# Mutating a minibinder against RNA polymerase subunit sigma-24

The target was RNA polymerase subunit sigma-24.

Target sequence: MSDFAQDLTLQIPRLRRYARALTHDSAWADDLVQDTMERALGRRWLFRADSNLIAWLFTMLHRLYLNDVSSHRMARAVSEDSAPELASSGDMATQLDLRRALAQLNPEHRAVIVLIGLEQLSYKEAATILDVPIGTVMSRLMRGREKLRALLSGETEGLAAAATPFLTRIK

Starting minibinder: MSEKYEILKKLMYKYSGLPKEIIEEIIEKAKENMEEGEEELKQYFPGNEDIVRKLNLLLFIFVP

Predicted complex (target, then binder):
């Protein structure tokens, strides 16, 4: 029973959340998480004990993701422009869901929102994970927050118009 | 920006069910120091990290 292996296992929920944000595909996300765990175990001697374990794992996962995208480029060729920006707007009208609002962001904006806003990594850590300048992280974060505020404002108009049938004054 | 904070309050109420006064107090603390707002918020949901993560993300989205 390895302390390092236990530390890795504790990170699986965070890894899965990020992988799902990148791929929009549960099976692909689970494969990425599994591949990340196997790679980390095989390379534990590269991990500096005084560094952030989850940031190290996110870096591995992101690089594996990029390799997958590169390998499927000729077969897919639509990873950036896969669907019109309108593809899922109708589905959000039926139920308020922060997860669905996140899914409306393009992958680059969603990645920074998840890394910094949800997983609470530093801007510097996010820039390293994504392999972009920190200024790019900041601009993507600003645009992602702006888009989320707009999407969620549409949701609150629905809430304001529809009276809540179940009273929220339960004990 | 009063309008965005009204939207934030409605969303936090939707996800948490906390009284308006408590939500307003959390938002005011987060405006001064995000960590203090997040710490107070956590106290209302011991052991429920999922709802805390959602509420913390809402604060992150709306509070500068």
């Amino acid at each position: 029973m390895s302390d390092f292996a236990q530390d890795l296992t504790l990170q699986i929920p965070r890894l899965r959340r990020y992988a799902r944000a990148l791929t929009h595909d549960s099976a692909w996300a689970d494969d990425l998480v599994q591949d990340t765990m196997e790679r980390a175990l095989g390379r534990r001697w590269l991990f500096r004990a005084d560094s952030n374990l989850i940031a190290w794992l996110f870096t591995m996962l992101h690089r594996l993701y990029l390799n997958d995208v590169s390998s499927h480029r000729m077969a897919r060729a639509v990873s950036e422009d896969s669907a019109p920006e309108l593809a899922s707007s109708g589905d959000m009208a039926t139920q308020l869901d922060l997860r669905r609002a996140l899914a409306q962001l393009n992958p680059e904006h969603r990645a920074v929102i998840v890394l910094i806003g949800l997983e609470q990594l530093s801007y510097k850590e996010a820039a390293t994970i994504l392999d972009v300048p920190i200024g790019t992280v900041m601009s993507r974060l600003m645009r992602g927050r702006e888009k989320l505020r707009a999407l969620l404002s549409g949701e609150t108009e629905g809430l304001a118009a529809a009276a809540t049938p179940f009273l929220t004054r339960i004990k | 920006m009063s309008e965005k904070y009204e939207i934030l309050k409605k969303l936090m109420y939707k996800y948490s069910g906390l009284p308006k006064e408590i939500i307003e107090e959390i938002i005011e603390k987060a405006k001064e120091n995000m960590e203090e707002g997040e710490e107070e918020l956590k106290q209302y949901f011991p052991g429920n990290e999922d709802i805390v993560r959602k509420l913390n993300l809402l604060l992150f989205i709306f509070v500068p």

All structures and effects on binding described here were computed by a predictive model, not measured.

## Design 1

Once p.Leu11Phe/p.Lys14Val/p.Ile61Leu was introduced, the binder was predicted to hold the target far more loosely than the starting design, which remained the incumbent. In binder helix 1, Leu11 had rested against target Leu152 and Thr156, and Lys14 against target Leu96 and Leu159. In helix 4, Ile61 had met target Leu148 and Arg149. The variant could not be placed reliably. All the replacements were hydrophobic, suggesting that shape mattered as well as nonpolar character.

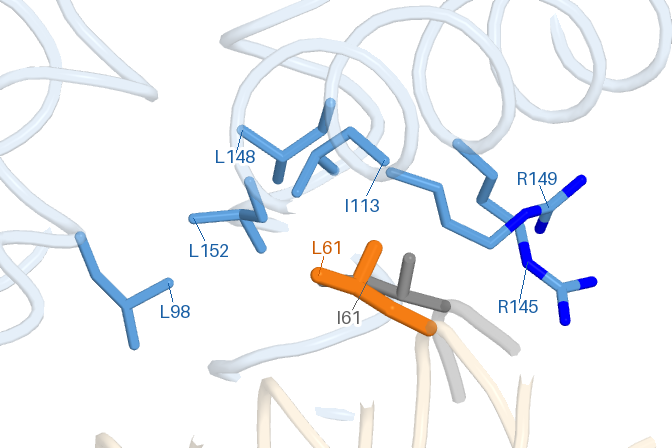
Binder p.Ile61Leu is shown with the old side chain in gray, the new in orange, and target residues, including Leu148 and Arg149, in blue. Each close-up shows one of several predicted models, with close polar atoms joined by dashes; the text follows the consensus of the predictions, so the two can differ.

## Design 2

With p.Leu58Arg/p.Phe60Glu/p.Ile61Leu in the sequence, predicted affinity was far below the incumbent's. Along binder helix 4, Leu58 had touched target Leu98, while Phe60 had nestled among target Ile116, Gly117, Leu141 and Arg145. No dependable complex emerged. Charges are costly to remove from water, and probably suited these largely nonpolar surfaces poorly.

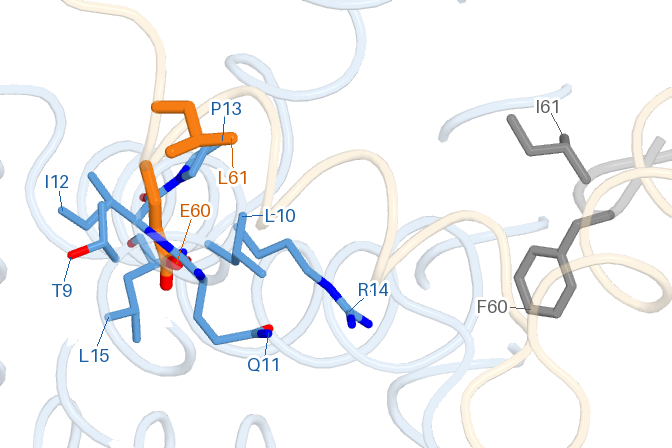
Binder p.Phe60Glu/p.Ile61Leu is overlaid on the incumbent's pose, with target Thr9 through Leu15 drawn.

## Design 3

The p.Lys14Thr/p.Arg53Val/p.Leu57Ile variant seemed, by prediction, to have much lower affinity than the incumbent. In binder helix 4, Arg53 had lain against target Arg17 and Leu118, and Leu57 against target Leu98, Gly117 and Leu118. Any relief from separating like charges was apparently outweighed. All the new side chains branched close to the backbone, which can strain helices and limit reach, but the bound arrangement was uncertain.

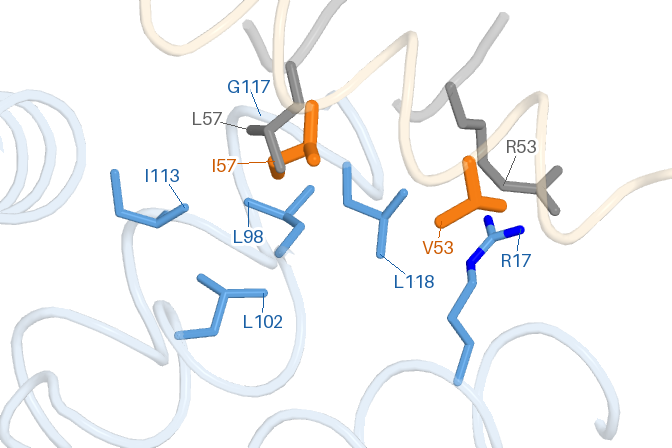
Binder p.Arg53Val/p.Leu57Ile appears with target Arg17, Leu98, Gly117 and Leu118.

## Design 4

The mutations p.Glu3His/p.Lys14Arg/p.Lys54Ser improved predicted affinity, and this design became the incumbent. The binder shifted on the target. Its Arg14 only grazed target Thr156, replacing the lysine's packing against Leu96 and Leu159, and its Ser54, in helix 4, merely brushed target Leu98, where lysine had packed. Binder position 3 had no lasting contact before or after. These lighter contacts did not explain the gain.

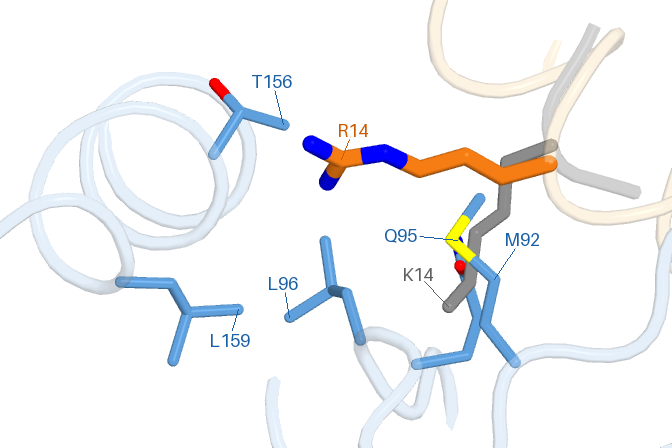
Binder p.Lys14Arg is shown with target Leu96, Thr156 and Leu159.

## Design 5

For p.Phe45Leu/p.Arg53Lys/p.Phe60Tyr, computed binding went down sharply from the new incumbent's. Binder Lys53 lost the contact with target Leu118 yet stayed near the like charge of target Arg17. Binder Tyr60 kept the phenylalanine's contacts, although its hydroxyl may have been unwelcome in nonpolar surroundings. Binder loop residue 45 had no steady target contact in either form, so any effect there was presumably indirect.

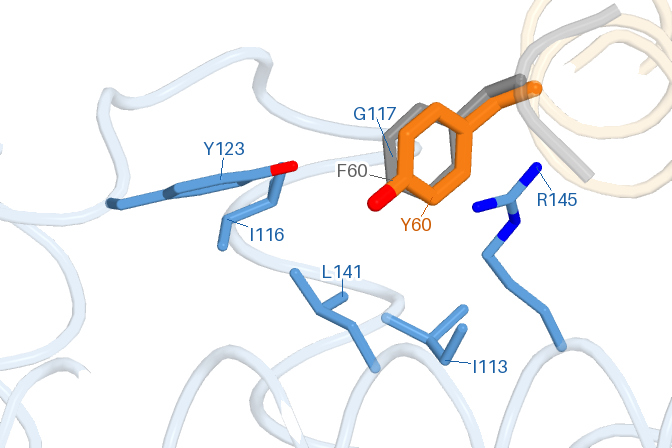
Binder p.Phe60Tyr is drawn among target Ile116, Gly117, Leu141 and Arg145.

## Design 6

Once p.Asn48Thr/p.Phe62Glu was made, the binder was expected to bind far more loosely than the incumbent. Its loop residue Asn48 had made no persistent contact, whereas Phe62, at the end of helix 4, had leaned on target Arg149 and Leu152. Glutamate could in principle pair with arginine, but no credible pose resulted. Lost aromatic packing was the likelier cause.

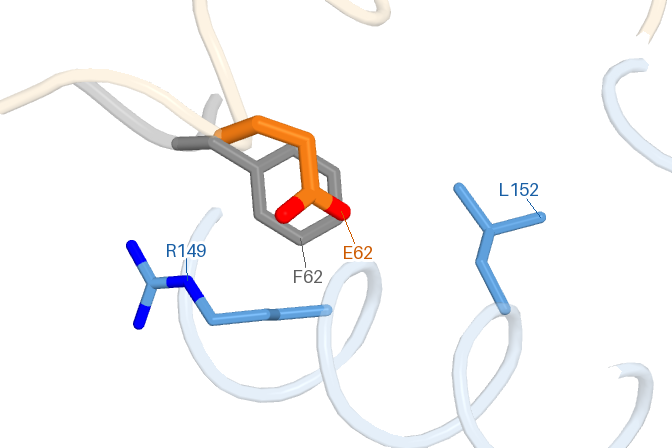
Binder p.Phe62Glu appears beside target Arg149 and Leu152.

## Design 7

With p.Tyr15Met/p.Phe62Asp/p.Pro64Trp in place, modelled affinity was much lower than the incumbent's. Binder Tyr15, in helix 1, had packed against target Gln95 and Leu98 and hydrogen-bonded to the latter's backbone. Methionine lacked its hydroxyl, and aspartate could not replace the ring of binder Phe62. The binder's terminal Pro64 had only skimmed target Arg145. With the complex undefined, either aromatic loss was a plausible cause.

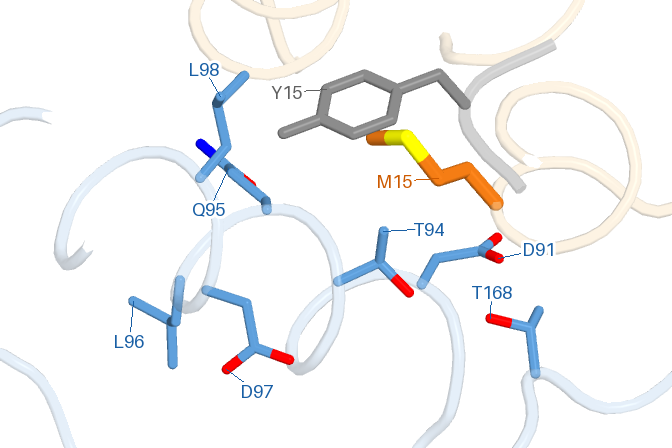
Binder p.Tyr15Met is shown with target Gln95, Asp97 and Leu98.

## Design 8

The predicted affinity of p.Arg14Asn/p.Tyr15Asn/p.Phe60Glu appeared far lower than the incumbent's. Binder Arg14 had made only glancing contact, but Tyr15 and Phe60 had supplied aromatic packing from separate helices. Smaller polar or charged groups probably weakened both sites at once, although the variant's own contacts could not be established.

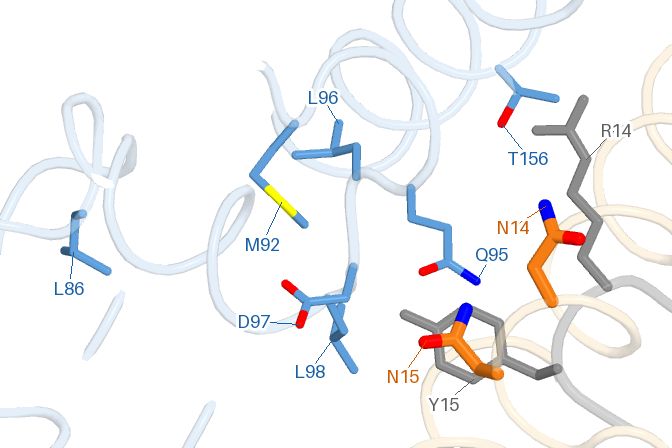
Binder p.Arg14Asn/p.Tyr15Asn is drawn with target Gln95, Leu98 and Thr156.

## Design 9

The combination p.Ser54Val/p.Phe62Asp/p.Pro64Asp greatly weakened predicted affinity, and the incumbent stood. It put acids at binder positions that had faced target Arg149 and Arg145, yet gave no trustworthy bound structure. Nearby opposite charges seemed a poor substitute for the packing of binder Phe62 against target Arg149 and Leu152.

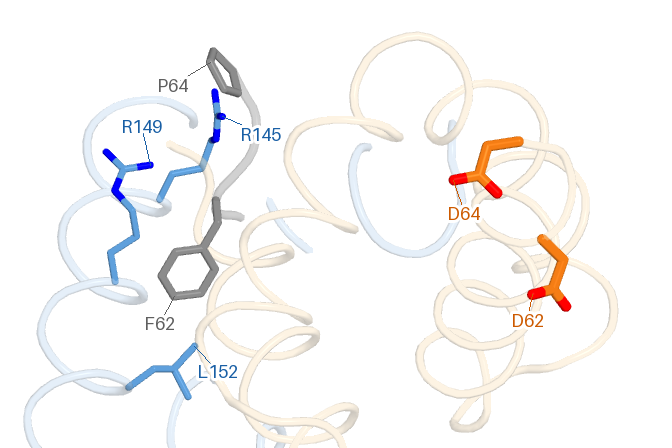
Binder p.Phe62Asp/p.Pro64Asp is overlaid on the incumbent's pose beside target Arg145, Arg149 and Leu152.

## Design 10

For p.Arg14Met/p.Phe45Leu, modelled binding fell far below the incumbent's. The binder had no clear placement, although its Arg14 had scarcely reached target Thr156 and its Phe45 had no regular target partner. The old contacts thus explained little. The phenylalanine, also replaced in design 5, may have supported the binder's fold, or the charge at position 14 may have mattered.

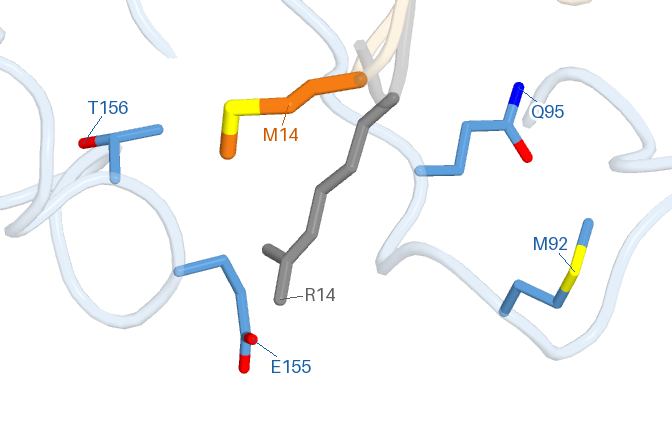
Binder p.Arg14Met appears with target Met92, Gln95, Glu155 and Thr156.

## Design 11

Once it carried p.Phe60Asn/p.Val63Gln/p.Pro64Tyr, the binder was predicted to grip far less tightly than the incumbent. Its Phe60 and tail residue Val63 had both formed backbone hydrogen bonds to target Arg145. Such bonds require no particular side chain, but they do require accurate positioning. Losing the ring or remodelling the tail may have disturbed this; no reliable structure was available to tell.

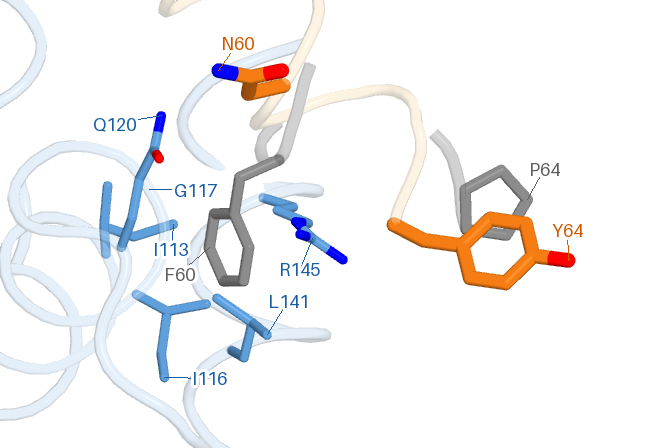
Binder p.Phe60Asn/p.Pro64Tyr is shown with target Ile116, Leu141 and Arg145.

## Design 12

With p.Ile51Val/p.Leu57Arg/p.Phe60Pro in binder helix 4, expected affinity was far lower than the incumbent's. Binder Ile51 had no stable target contact, but Leu57 had covered target Leu98 and Gly117, an unpromising place for a charge. Proline at position 60 removed the ring and could also have distorted the helix. The binding mode was unresolved.

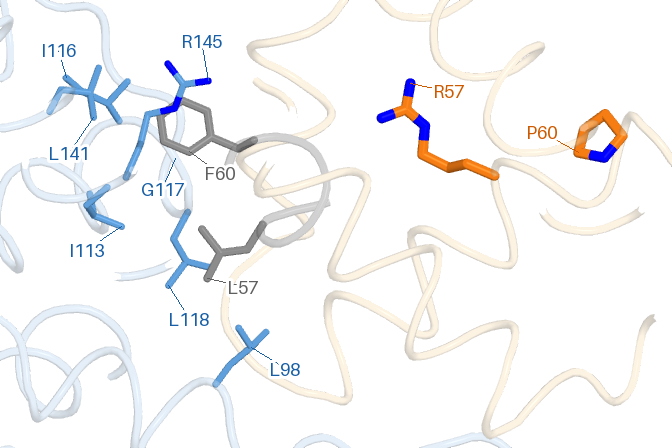
Binder p.Leu57Arg/p.Phe60Pro is laid onto the incumbent's pose with target Leu98, Gly117, Leu141 and Arg145.

## Design 13

The p.Arg14Tyr/p.Phe62Glu variant seemed, in the computation, to have far less affinity than the incumbent. No convincing complex formed. As in designs 6, 7 and 9, an acid had replaced the binder ring that met target Arg149 and Leu152. The recurrence with different accompanying mutations implicated Phe62, without isolating its effect.

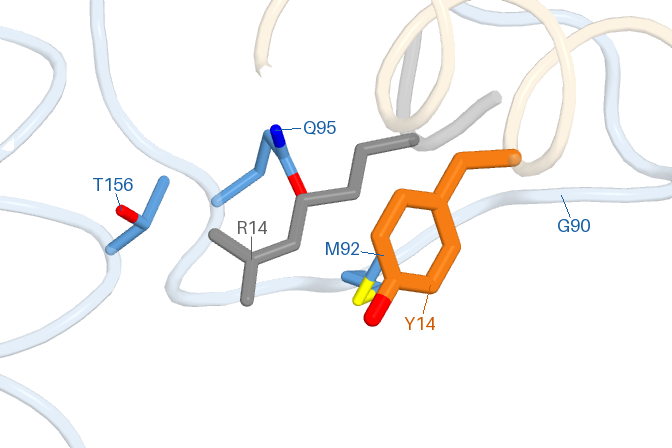
Binder p.Arg14Tyr is laid onto the incumbent's pose with target Met92, Gln95 and Thr156.

## Design 14

The mutations p.Arg14Thr/p.Ser54Ile/p.Phe60Ile severely weakened computed affinity relative to the incumbent. Isoleucine kept binder position 60 hydrophobic, but its branched shape probably could not mimic a flat ring against target Ile116, Gly117 and Leu141. Added bulk at binder position 54, beside target Leu98, or the loss of binder Arg14 may also have contributed. The new contacts were indeterminate.

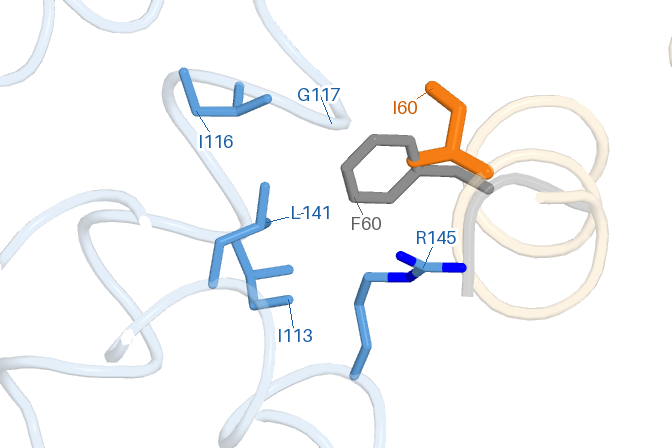
Binder p.Phe60Ile is drawn among target Ile116, Gly117, Leu141 and Arg145.

## Design 15

For p.Lys4Asp/p.Ile7Val, predicted binding went up, and both helix 1 mutations passed into the incumbent. Binder Lys4 had lacked a steady partner, whereas Asp4 formed a salt bridge with target Arg149. The smaller binder Val7 preserved the contact with target Ser153. The pose shifted, and binder Arg14 now paired with target Asp97 and lay against Leu159.

Unlike the acids at position 62, Asp4 engaged the target arginine without sacrificing a packing residue. That offered a plausible explanation, although the two mutations were not tested separately.

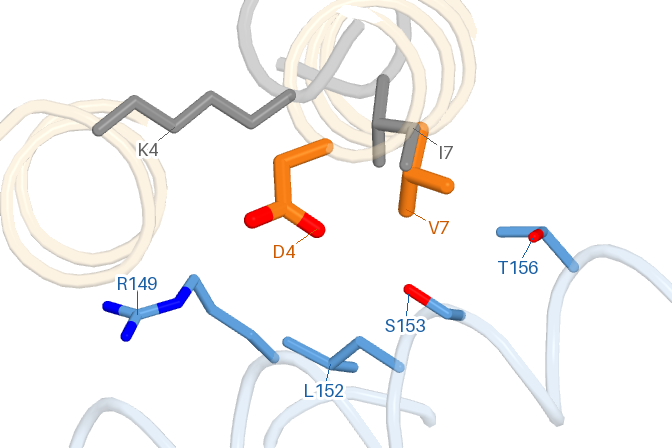
Binder p.Lys4Asp/p.Ile7Val appears with target Arg149, Leu152, Ser153 and Thr156.

## Design 16

Once p.Lys10Tyr/p.Arg14Met/p.Phe60Leu was added, the binder was modelled as binding far more loosely than the new incumbent. Its Lys10 had only brushed target Thr156, but methionine could not sustain the salt bridge from position 14 to target Asp97. Leucine, like isoleucine, may also have filled the site of binder Phe60 poorly. The variant found no well-defined position.

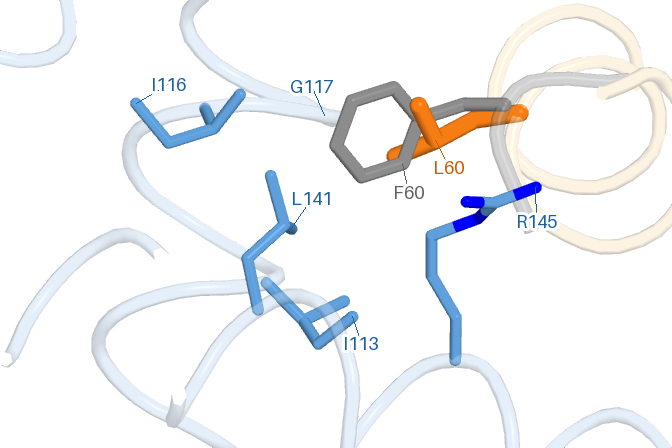
Binder p.Phe60Leu is shown with target Ile116, Gly117, Leu141 and Arg145.

## Design 17

With p.Tyr13Asp/p.Phe60Trp in the sequence, predicted affinity was lower, and the incumbent was retained. Binder Trp60 kept the phenylalanine's packing and backbone hydrogen bond, and additionally reached target Ile113. Broader contact therefore did not ensure a better design. The larger ring may have been crowded, or Asp13, which like Tyr13 had no steady target contact, may have destabilized binder helix 1.

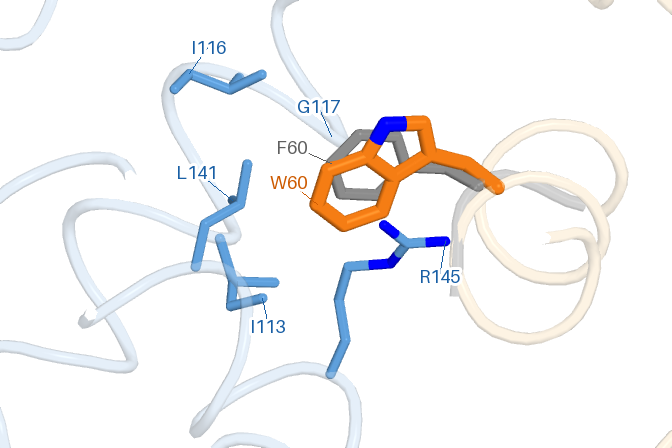
Binder p.Phe60Trp is drawn among target Ile113, Ile116, Gly117, Leu141 and Arg145.

## Design 18

The computed affinity of p.Glu24Asp/p.Glu38Lys/p.Tyr44Gln appeared higher than the incumbent's, and the mutations were kept. In binder helix 3, Lys38 hydrogen-bonded to the target loop residue Gln120, as glutamate had done; glutamine can both donate and accept such bonds. Binder positions 24 and 44, in helices 2 and 3, remained without lasting target contacts. The contacts left the gain unexplained.

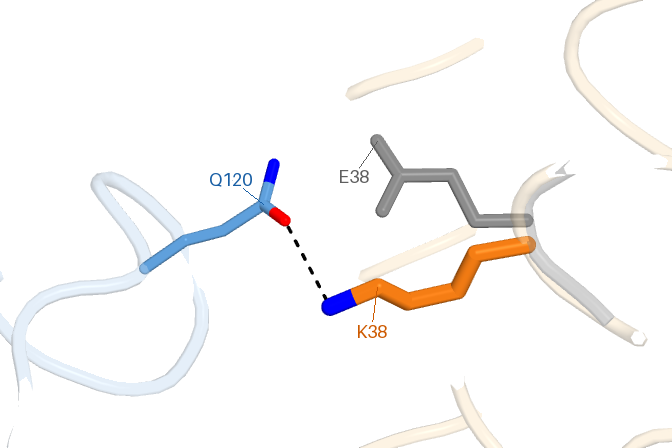
Binder p.Glu38Lys appears beside target Gln120.

## What the predictions favored

Design 18 was the best overall, with predicted binding far better than at the start. It combined the mutations of designs 4, 15 and 18.

Final minibinder: MSHDYEVLKKLMYRYSGLPKEIIDEIIEKAKENMEEGKEELKQQFPGNEDIVRSLNLLLFIFVP

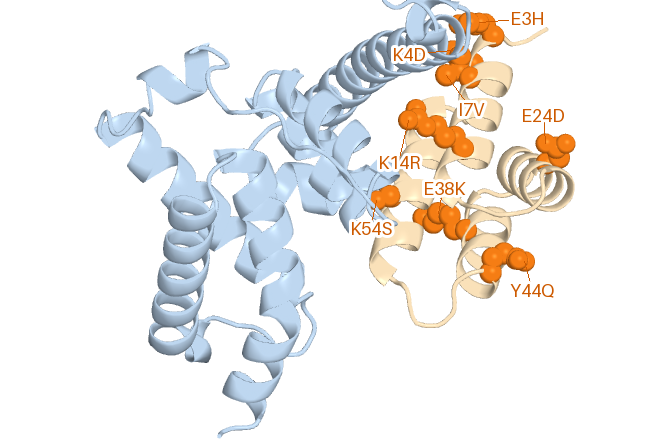
The final complex is shown with the target in pale blue, the binder in pale orange, and side chains that differ from the start as orange spheres.

The predictions favored an intact hydrophobic face on binder helix 4: Leu57 and Leu58 against target Leu98, Phe60 among target Ile116, Gly117 and Leu141, and Ile61 and Phe62 along target Leu148, Arg149 and Leu152. Backbone hydrogen bonds to target Arg145 and Arg149 completed this region. On helix 1, binder Leu11 supplied nonpolar packing, the long Arg14 reached target Leu159, and Tyr15 combined packing with a hydrogen bond, finally to target Asp97.

Around this core, the favored design had an acid at binder position 4 for target Arg149, a small hydrophobe at 7 for target Ser153, and a hydrogen-bonding side chain at 38 for target Gln120. It retained binder Arg53 against target Leu118 despite a neighboring like charge.

Because mutations always came in groups, the preferences at single positions remained inferences. The predictions disfavored designs that put charges at binder positions 57, 58, 60 or 62, removed the rings at 15 or 45, or replaced Phe60, even with another hydrophobic or aromatic residue.